Mutating a minibinder against outer membrane lipoprotein Blc

The target is outer membrane lipoprotein Blc from Alphaproteobacteria: MKKRQTFVIAAAILALAGCSTFEAGPVGNRAVPEPAKAVEVDRYLGRWYELARYEAGFQKDCEGVTADYSLTEPGQIKVVNSCLKGSLQGKSERATGKAKVVDGSQNAKLRVSFFGPFYGDYWVLDHAEDYSWSIVGEPSGRYLWLLHRQSNPGSATLSRMKARAAELGYDVGLLRVTQQPAS

The starting minibinder is: QEYEIAAIFSNPEVLAAFLEYFGEFLQEHLGDGNPDGLSEENREELESARWFLRSVMEDMADQ

Here is the predicted structure of the unmutated complex.
């Protein structure tokens, strides 16, 4: 039974991987800088609204995107990602994961998992001194998130965050703007 | 034991761990066909696993 179940799952994954219509997203930054700014974890917790992102398969059709971070133990963070599929009137989807701070990173690097022991990188590349905004990437340069404490902070704020992402080496033309409720 | 998501399709030991862990997850949540497995907590775990699987599929296309 166990070997059959493993074979069926492997075959399904391999069949999906062989589909010629599935393509990886482009690399928007080939030289993602190491985070250079310390993060105070307690000030980073709470809710973030996604203003813009590089399109990612796990967020396909997501609007109204939020991430909620809460501390479970020192250095251990509960992550709740939520979105509305297709439009702000769409069905709510949620994913709950866990994160831990990378020692020696001044808390600017997290390791995030939404399933079992499988982790990916989460790098806070820059943030406002008052923690009103955050620019999040990871080493491959295929993912980028512009996060803000307000769902609609205004076009001038979004333009400044895009300019900062460009200074960090990102192709800002690959960003898609995420729809958010008016507040 | 922790694994890199990006190594699932480039490291045979990571792939084997993924297949075993995902197979056990499916057995636990879908294996008996019982509607009781559709609790709100079970739905959240399935949704989180779906988000993860999408990430794995995207990484696989990059290989």
């Amino acid at each position: 039974m166990k070997k059959r179940q493993t074979f069926v799952i492997a075959a399904a994954i391999l069949a999906l991987a062989g589909c010629s219509t599935f393509e990886a997203g482009p690399v928007g930054n080939r030289a993602v800088p190491e985070p250079a700014k310390a993060v105070e974890v307690d000030r980073y917790l709470g809710r973030w609204y996604e203003l813009a992102r590089y399109e990612a398969g796990f967020q396909k059709d997501c609007e109204g995107v939020t991430a909620d971070y809460s501390l479970t133990e020192p250095g251990q963070i509960k992550v709740v990602n939520s979105c509305l599929k297709g439009s702000l009137q769409g069905k709510s989807e949620r994913a709950t994961g866990k994160a831990k701070v990378v020692d020696g990173s001044q808390n600017a690097k997290l390791r995030v998992s939404f399933f079992g022991p499988f982790y990916g990188d989460y790098w806070v590349l820059d943030h406002a001194e008052d923690y009103s905004w955050s620019i999040v990437g990871e080493p491959s340069g295929r993912y980028l998130w512009l996060l803000h404490r307000q769902s609609n902070p205004g076009s001038a704020t979004l333009s400044r965050m895009k300019a900062r992402a460009a200074e960090l080496g990102y192709d800002v033309g690959l960003l898609r703007v995420t729809q958010q409720p008016a507040s | 034991q922790e694994y890199e998501i990006a190594a699932i399709f480039s490291n045979p030991e990571v792939l084997a761990a993924f297949l075993e862990y995902f197979g056990e997850f499916l057995q636990e949540h879908l294996g008996d066909g019982n509607p009781d497995g559709l609790s709100e907590e079970n739905r959240e775990e399935l949704e989180s696993a779906r988000w993860f699987l999408r990430s794995v599929m995207e990484d696989m296309a990059d290989q």

Nothing here rests on binding measurements; every structure and effect is predicted.

1. Might R54K make the starting design a weaker binder? Not weaker, just equivalent in the prediction. Arg54, on the binder's third helix, forms a salt bridge with target Glu93 and rests against target Phe58. Lysine loses the bridge but keeps Phe58 and adds target Phe22, which may even out the exchange. The starting design remains the current lead.

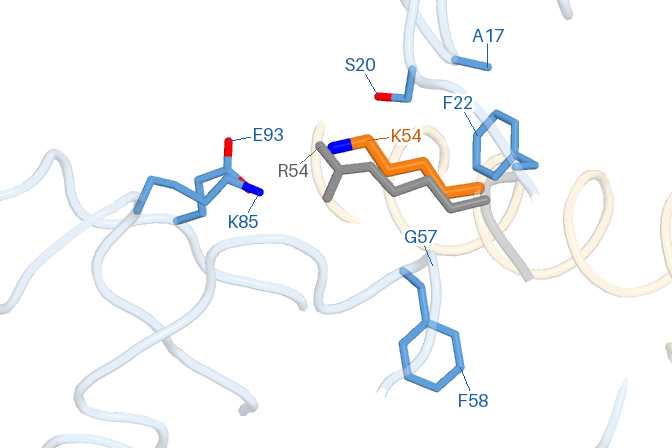
R54K is shown with target Phe22, Phe58, Lys85 and Glu93, the old side chain in gray, the new one in orange and the target's residues in blue. Throughout, dashed lines are the polar contacts of just the one model drawn; some don't hold up in repeat predictions, and the text doesn't count them.

2. Do A17H and F18L hurt binding? Yes, they are predicted to hurt it, and both are dropped. On the binder's second helix, Ala17 only grazes target Phe118, while Phe18 lies against target Ile13 and Phe118. The candidate has no reliable pose. Losing an aromatic ring from this nonpolar patch could be the cause, but so could adding a bulkier, polar histidine.

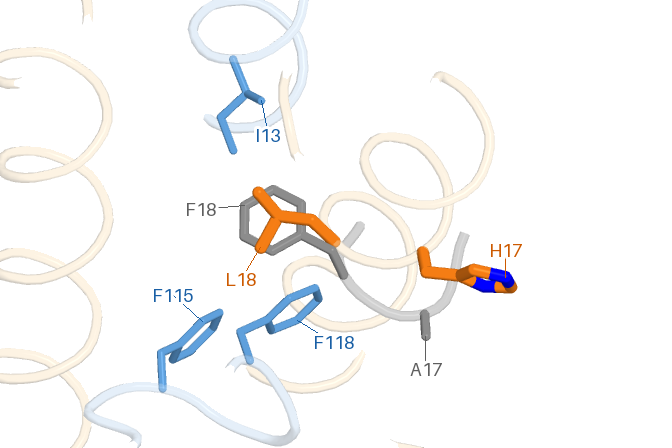
A17H and F18L are shown with target Ile13, Phe115 and Phe118.

3. What does I5L do to the interaction with the target? Nothing notable; the modelled interaction holds. Ile5, on the binder's first helix, touches target Phe118 and Tyr119 and makes a backbone hydrogen bond with the latter. Leucine gives up the Tyr119 packing but keeps the rest, as suits a similarly sized nonpolar residue. The current lead stands.

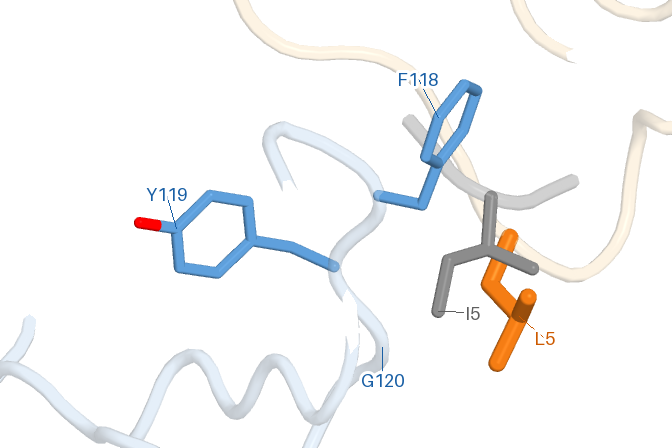
I5L is shown with target Phe118, Tyr119 and Gly120.

4. What's the binding verdict on E4W with A49V? Very unfavorable: much weaker predicted binding, so neither is kept. Glu4, in the binder's opening loop, pairs with target Arg111, and Ala49 on the third helix meets target Phe115. Tryptophan cannot form that salt bridge, and branched valine is less suited to a helix than alanine. With no trustworthy pose, the blame cannot be divided.

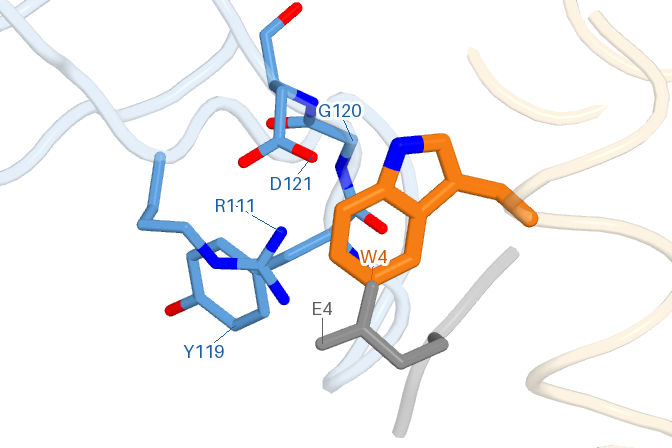
E4W, laid onto the earlier design's pose, is shown with target Arg111, Tyr119 and Asp121.

5. Could S48N and R50L leave the binder weaker? Not weaker; predicted to be stronger, in fact. Both sit on the binder's third helix. Ser48 hydrogen-bonds to the backbone of target Thr96, and asparagine keeps that bond while also bonding to the backbone of target Phe114. Position 50 exchanges a salt bridge with target Glu93 for leucine packing against target Ile9, and the pose shifts. Either mutation may contribute, and the pair becomes the current lead.

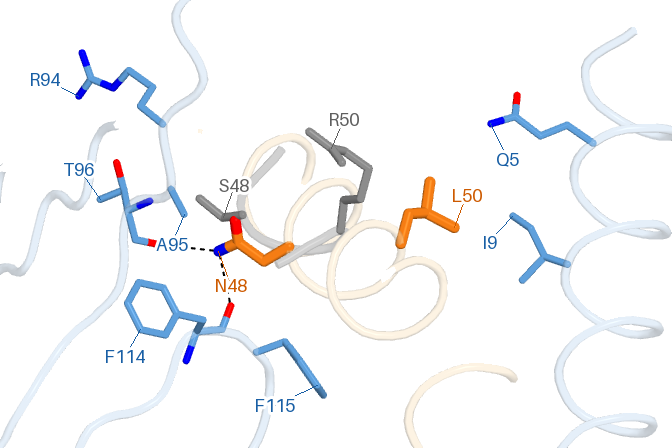
S48N and R50L are shown with target Ile9, Ala95, Thr96 and Phe114.

6. Do E2L and E45A harm binding? Yes, badly, according to the prediction. Glu2, in the binder's opening loop, makes salt bridges with target Lys100 and Arg111. Binder Glu45 leans on target Phe115 and hydrogen-bonds to the backbone of target Gly116. Neither nonpolar replacement can supply those polar interactions, which may be why no dependable pose emerges. Both glutamates stay.

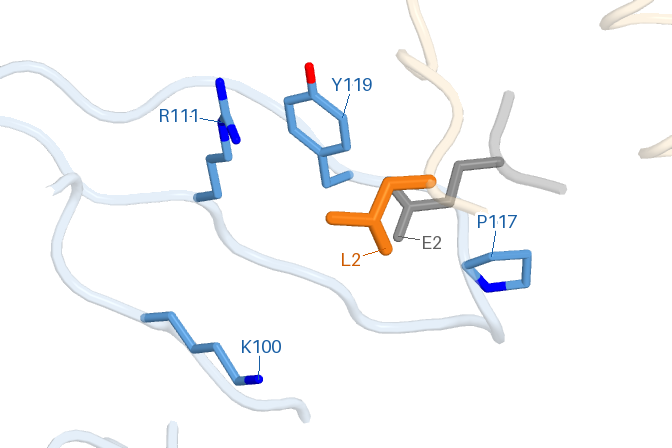
E2L is shown with target Lys100, Arg111 and Tyr119.

7. How do I5L and N34D affect the interaction? Hardly at all; it is expected to hold. Binder Leu5 again keeps target Phe118 and the backbone bond to target Tyr119. Asn34, in a binder loop, only brushes target Lys2, and aspartate finds no lasting partner, so the added charge seems to go unused. Neither mutation is adopted.

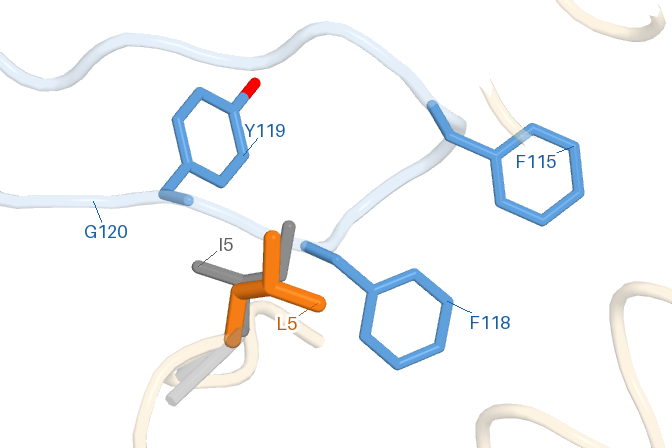
I5L is shown with target Phe115, Phe118 and Tyr119.

8. What's the verdict on E4Q with L53W? Unfavorable: weaker predicted binding, and the pair is set aside. Binder position 4 swaps its salt bridge to target Arg111 for a hydrogen bond to target Asp121 and packing against target Tyr119. Leu53, on the binder's third helix, touches target Ile13, whereas tryptophan holds no stable contact. The pose moves and binder Phe22 also leaves Ile13. The large ring may fit poorly, though the lost charge could matter too.

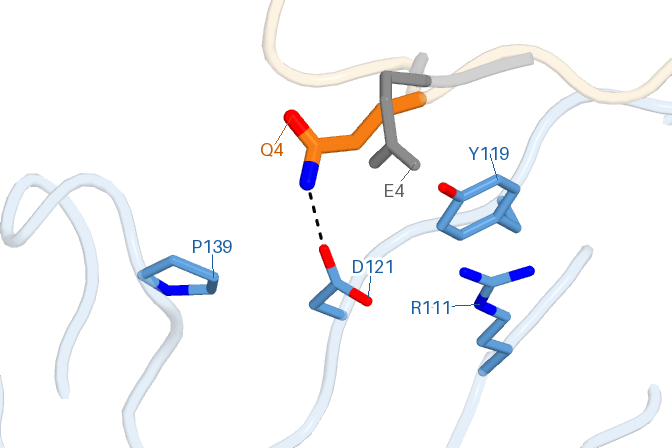
E4Q is shown with target Arg111, Tyr119 and Asp121.

9. Would Y3M and L50A make this a weaker binder? Yes, a far weaker one in the prediction, so both are discarded. Binder Tyr3 lies against target Pro117 and Phe118, with backbone hydrogen bonds to Pro117 and Tyr119, while binder Leu50 meets target Ile9. The candidate cannot be placed with confidence. A flexible methionine may brace the loop less well than a ring, and alanine may fall short of Ile9, but the effects are not separated.

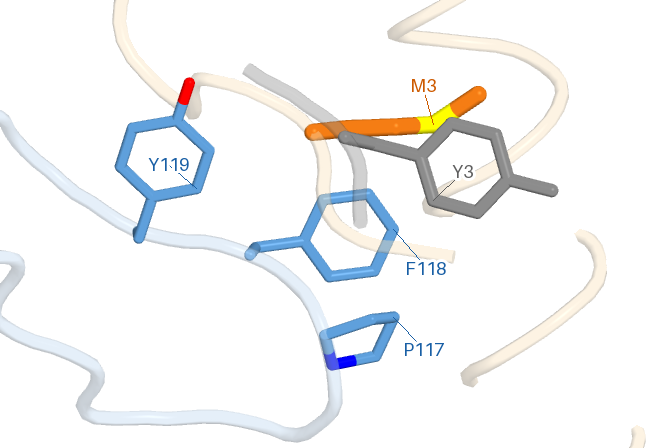
Y3M is shown with target Pro117, Phe118 and Tyr119.

10. Does E2L alone hurt binding? Yes, predicted binding suffers, and Glu2 stays. The salt bridges to target Lys100 and Arg111 vanish, and leucine settles against target Phe114 in a shifted pose. Binder Tyr3 also loses target Pro117 and Phe118, suggesting that the acid helps position the loop. The drop is smaller than in candidate 6, so E45A probably added to the damage there.

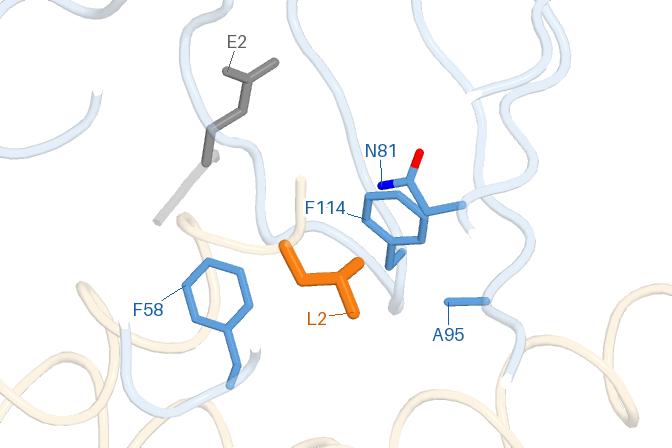
E2L, with the old binder laid onto the new pose, is shown with target Phe58, Asn81, Ala95 and Phe114.

11. What do N48S and W51F do to the interaction? They loosen it in the prediction and are not kept. Binder Ser48 retains the bond to target Thr96 but loses asparagine's hold on target Phe114. Binder Trp51 hydrogen-bonds to the backbone of target Phe58 and rests on target Glu93, whereas phenylalanine, lacking the ring NH, just touches target Ala95. Each mutation removes a hydrogen bond, so either could explain the decline.

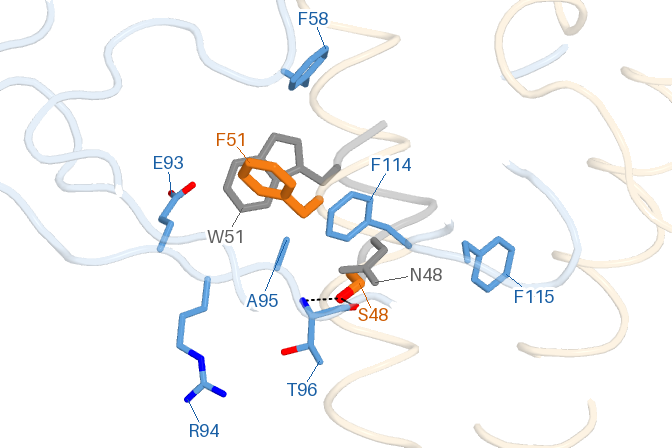
N48S and W51F are shown with target Phe58, Glu93, Ala95, Thr96 and Phe114.

12. What's the binding verdict on L19V? Indifferent: no real change is predicted. Leu19, on the binder's second helix, contacts target Ile13, and valine keeps that contact while adding target Ala10. This nonpolar stretch of target helix appears to accept either side chain. The current lead keeps its leucine.

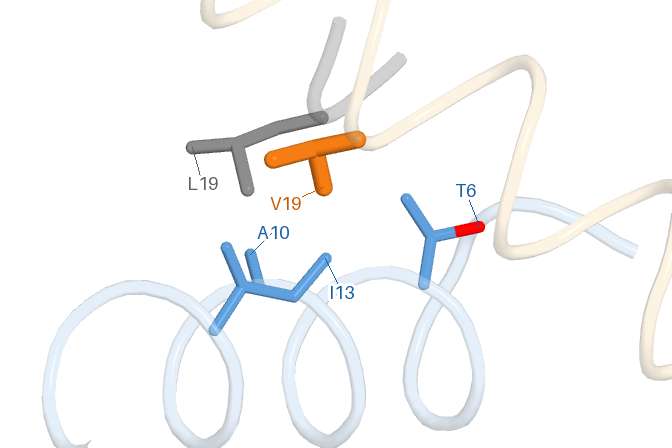
L19V is shown with target Thr6, Ala10 and Ile13.

13. Might I5L with A49L weaken the binder? No, it is predicted to be stronger. Binder Leu5 now touches target Phe115 as well as Phe118, Leu49 takes over alanine's contact with Phe115, and binder Tyr21 gains a hydrogen bond to the backbone of target Gly116. Since I5L made little difference earlier, fuller packing by Leu49 is a plausible reason, although A49L is never tested alone. Both mutations enter the current lead.

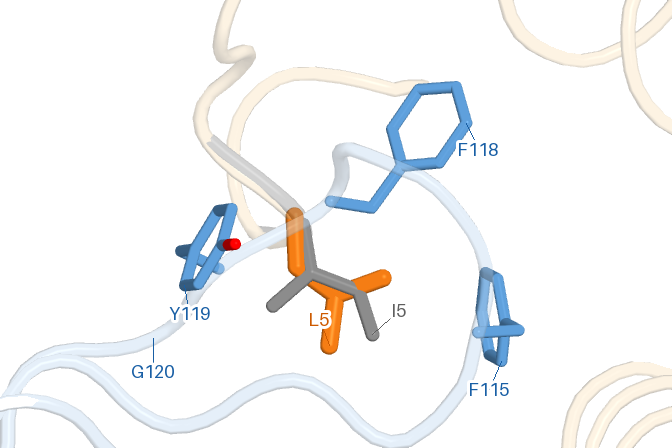
I5L is shown with target Phe115, Phe118 and Tyr119.

14. Does F22Y hurt binding? Yes, severely in the prediction, so it is dropped. Phe22, on the binder's second helix, sits against target Ile9 and Ile13. Tyrosine meets target Phe115 instead, the pose shifts, and binder Ile8 loses target Phe118 while binder Glu4 loses target Arg111. The added hydroxyl is probably unwelcome among such nonpolar neighbors.

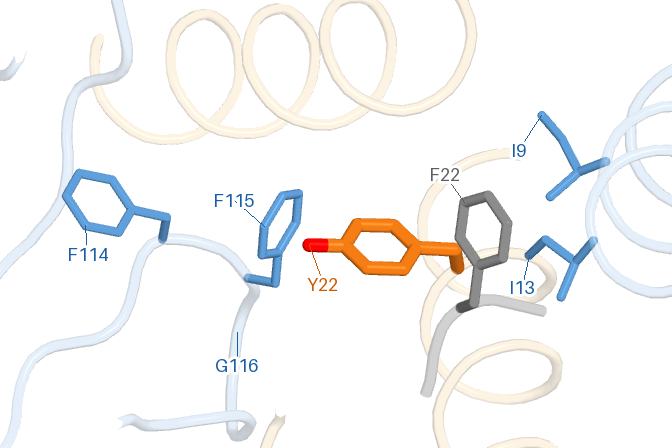
F22Y is shown with target Ile9, Ile13 and Phe115.

15. What does E2K do to the interaction? It is predicted to loosen it. Reversing the charge removes the binder's salt bridges to target Lys100 and Arg111, leaving a backbone hydrogen bond to target Pro117. Binder Glu4 loses Arg111 too. Together with E2L, this suggests that the basic patch prefers an acid at position 2, and the current lead keeps it.

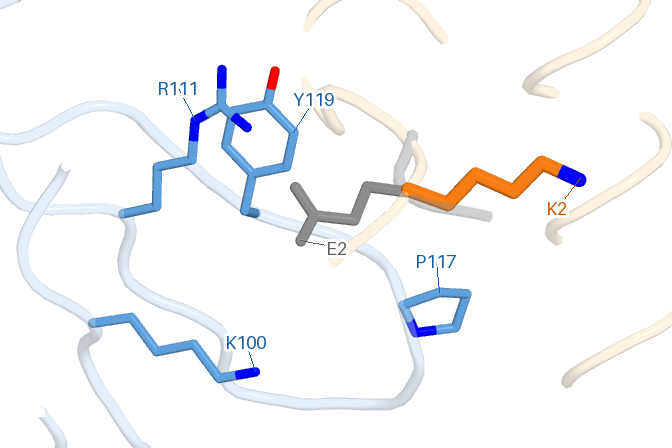
E2K is shown with target Lys100, Arg111, Pro117 and Tyr119.

16. What's the verdict on E44D with M60W? Indifferent: predicted binding is about the same, and neither is adopted. On the binder's third helix, position 44 touches target Thr96 with either acid. Met60 lies against target Leu16, Cys19 and Phe22, while tryptophan touches Cys19 and Ser20 and hydrogen-bonds to the Cys19 backbone. The new bond may simply offset the lost nonpolar packing.

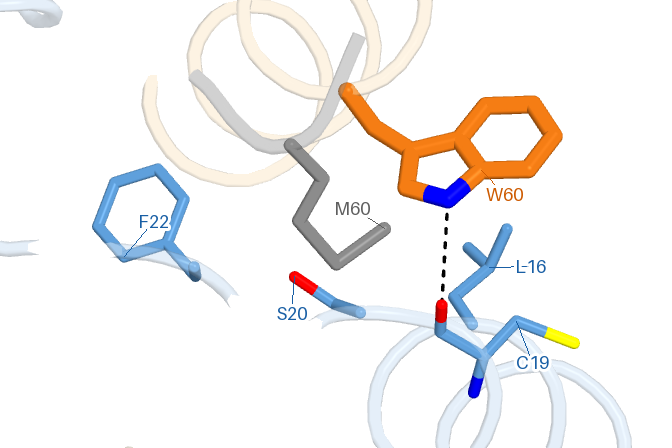
M60W is shown with target Leu16, Cys19, Ser20 and Phe22.

17. Would E4D make this a weaker binder? Not weaker; stronger, the prediction says, and it is carried forward. Binder Glu4 pairs with target Arg111 but also lies near the like-charged target Asp121. The shorter aspartate does neither and only skims target Tyr119. As the pose shifts, binder Leu5 gains target Phe114 and Tyr119, and binder Ala6 gains target Tyr143, though binder Glu2 loses target Lys100. Aspartate's own contacts explain little, so the benefit may come from this repacking.

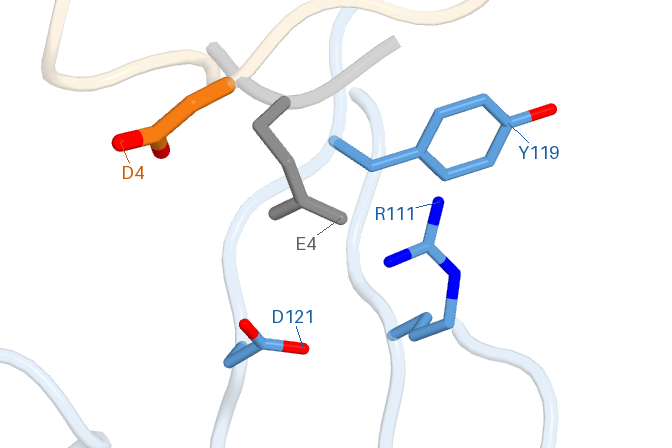
E4D is shown with target Arg111, Tyr119 and Asp121.

The best design overall is candidate 17, carrying E4D, I5L, S48N, A49L and R50L. It has a confidently modelled interface and is predicted to bind far better than the start.

Its sequence is: QEYDLAAIFSNPEVLAAFLEYFGEFLQEHLGDGNPDGLSEENREELENLLWFLRSVMEDMADQ

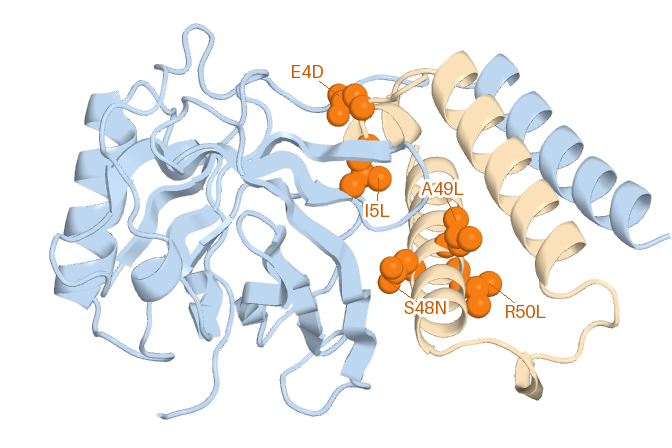
The whole final complex is shown with the target in pale blue, the binder in pale orange and the side chains that differ from the start as orange spheres.

The predictions favor a binder that wraps the target's aromatic loop, especially Phe115 and Phe118, in nonpolar side chains. Binder Tyr3, Leu5, Ile8, Phe18, Tyr21, Leu49 and Phe52 do this, while the backbone at positions 3 and 5 hydrogen-bonds to target Tyr119. Around that core, the predictions favor glutamate at position 2 facing target Arg111, and aspartate over glutamate at position 4. Asn48 and Trp51 supply hydrogen bonds to the target's backbone and look worth keeping, although their evidence comes from paired mutations. Binder positions 19 and 54 tolerate conservative swaps.

The clearest things to avoid, on these predictions, are a nonpolar or positive residue at binder position 2 and tyrosine in place of binder Phe22. Replacing binder Tyr3, Phe18 or Glu45, shrinking Leu50, or putting tryptophan at position 4 or 53 also looks risky, though each was tried only alongside another mutation.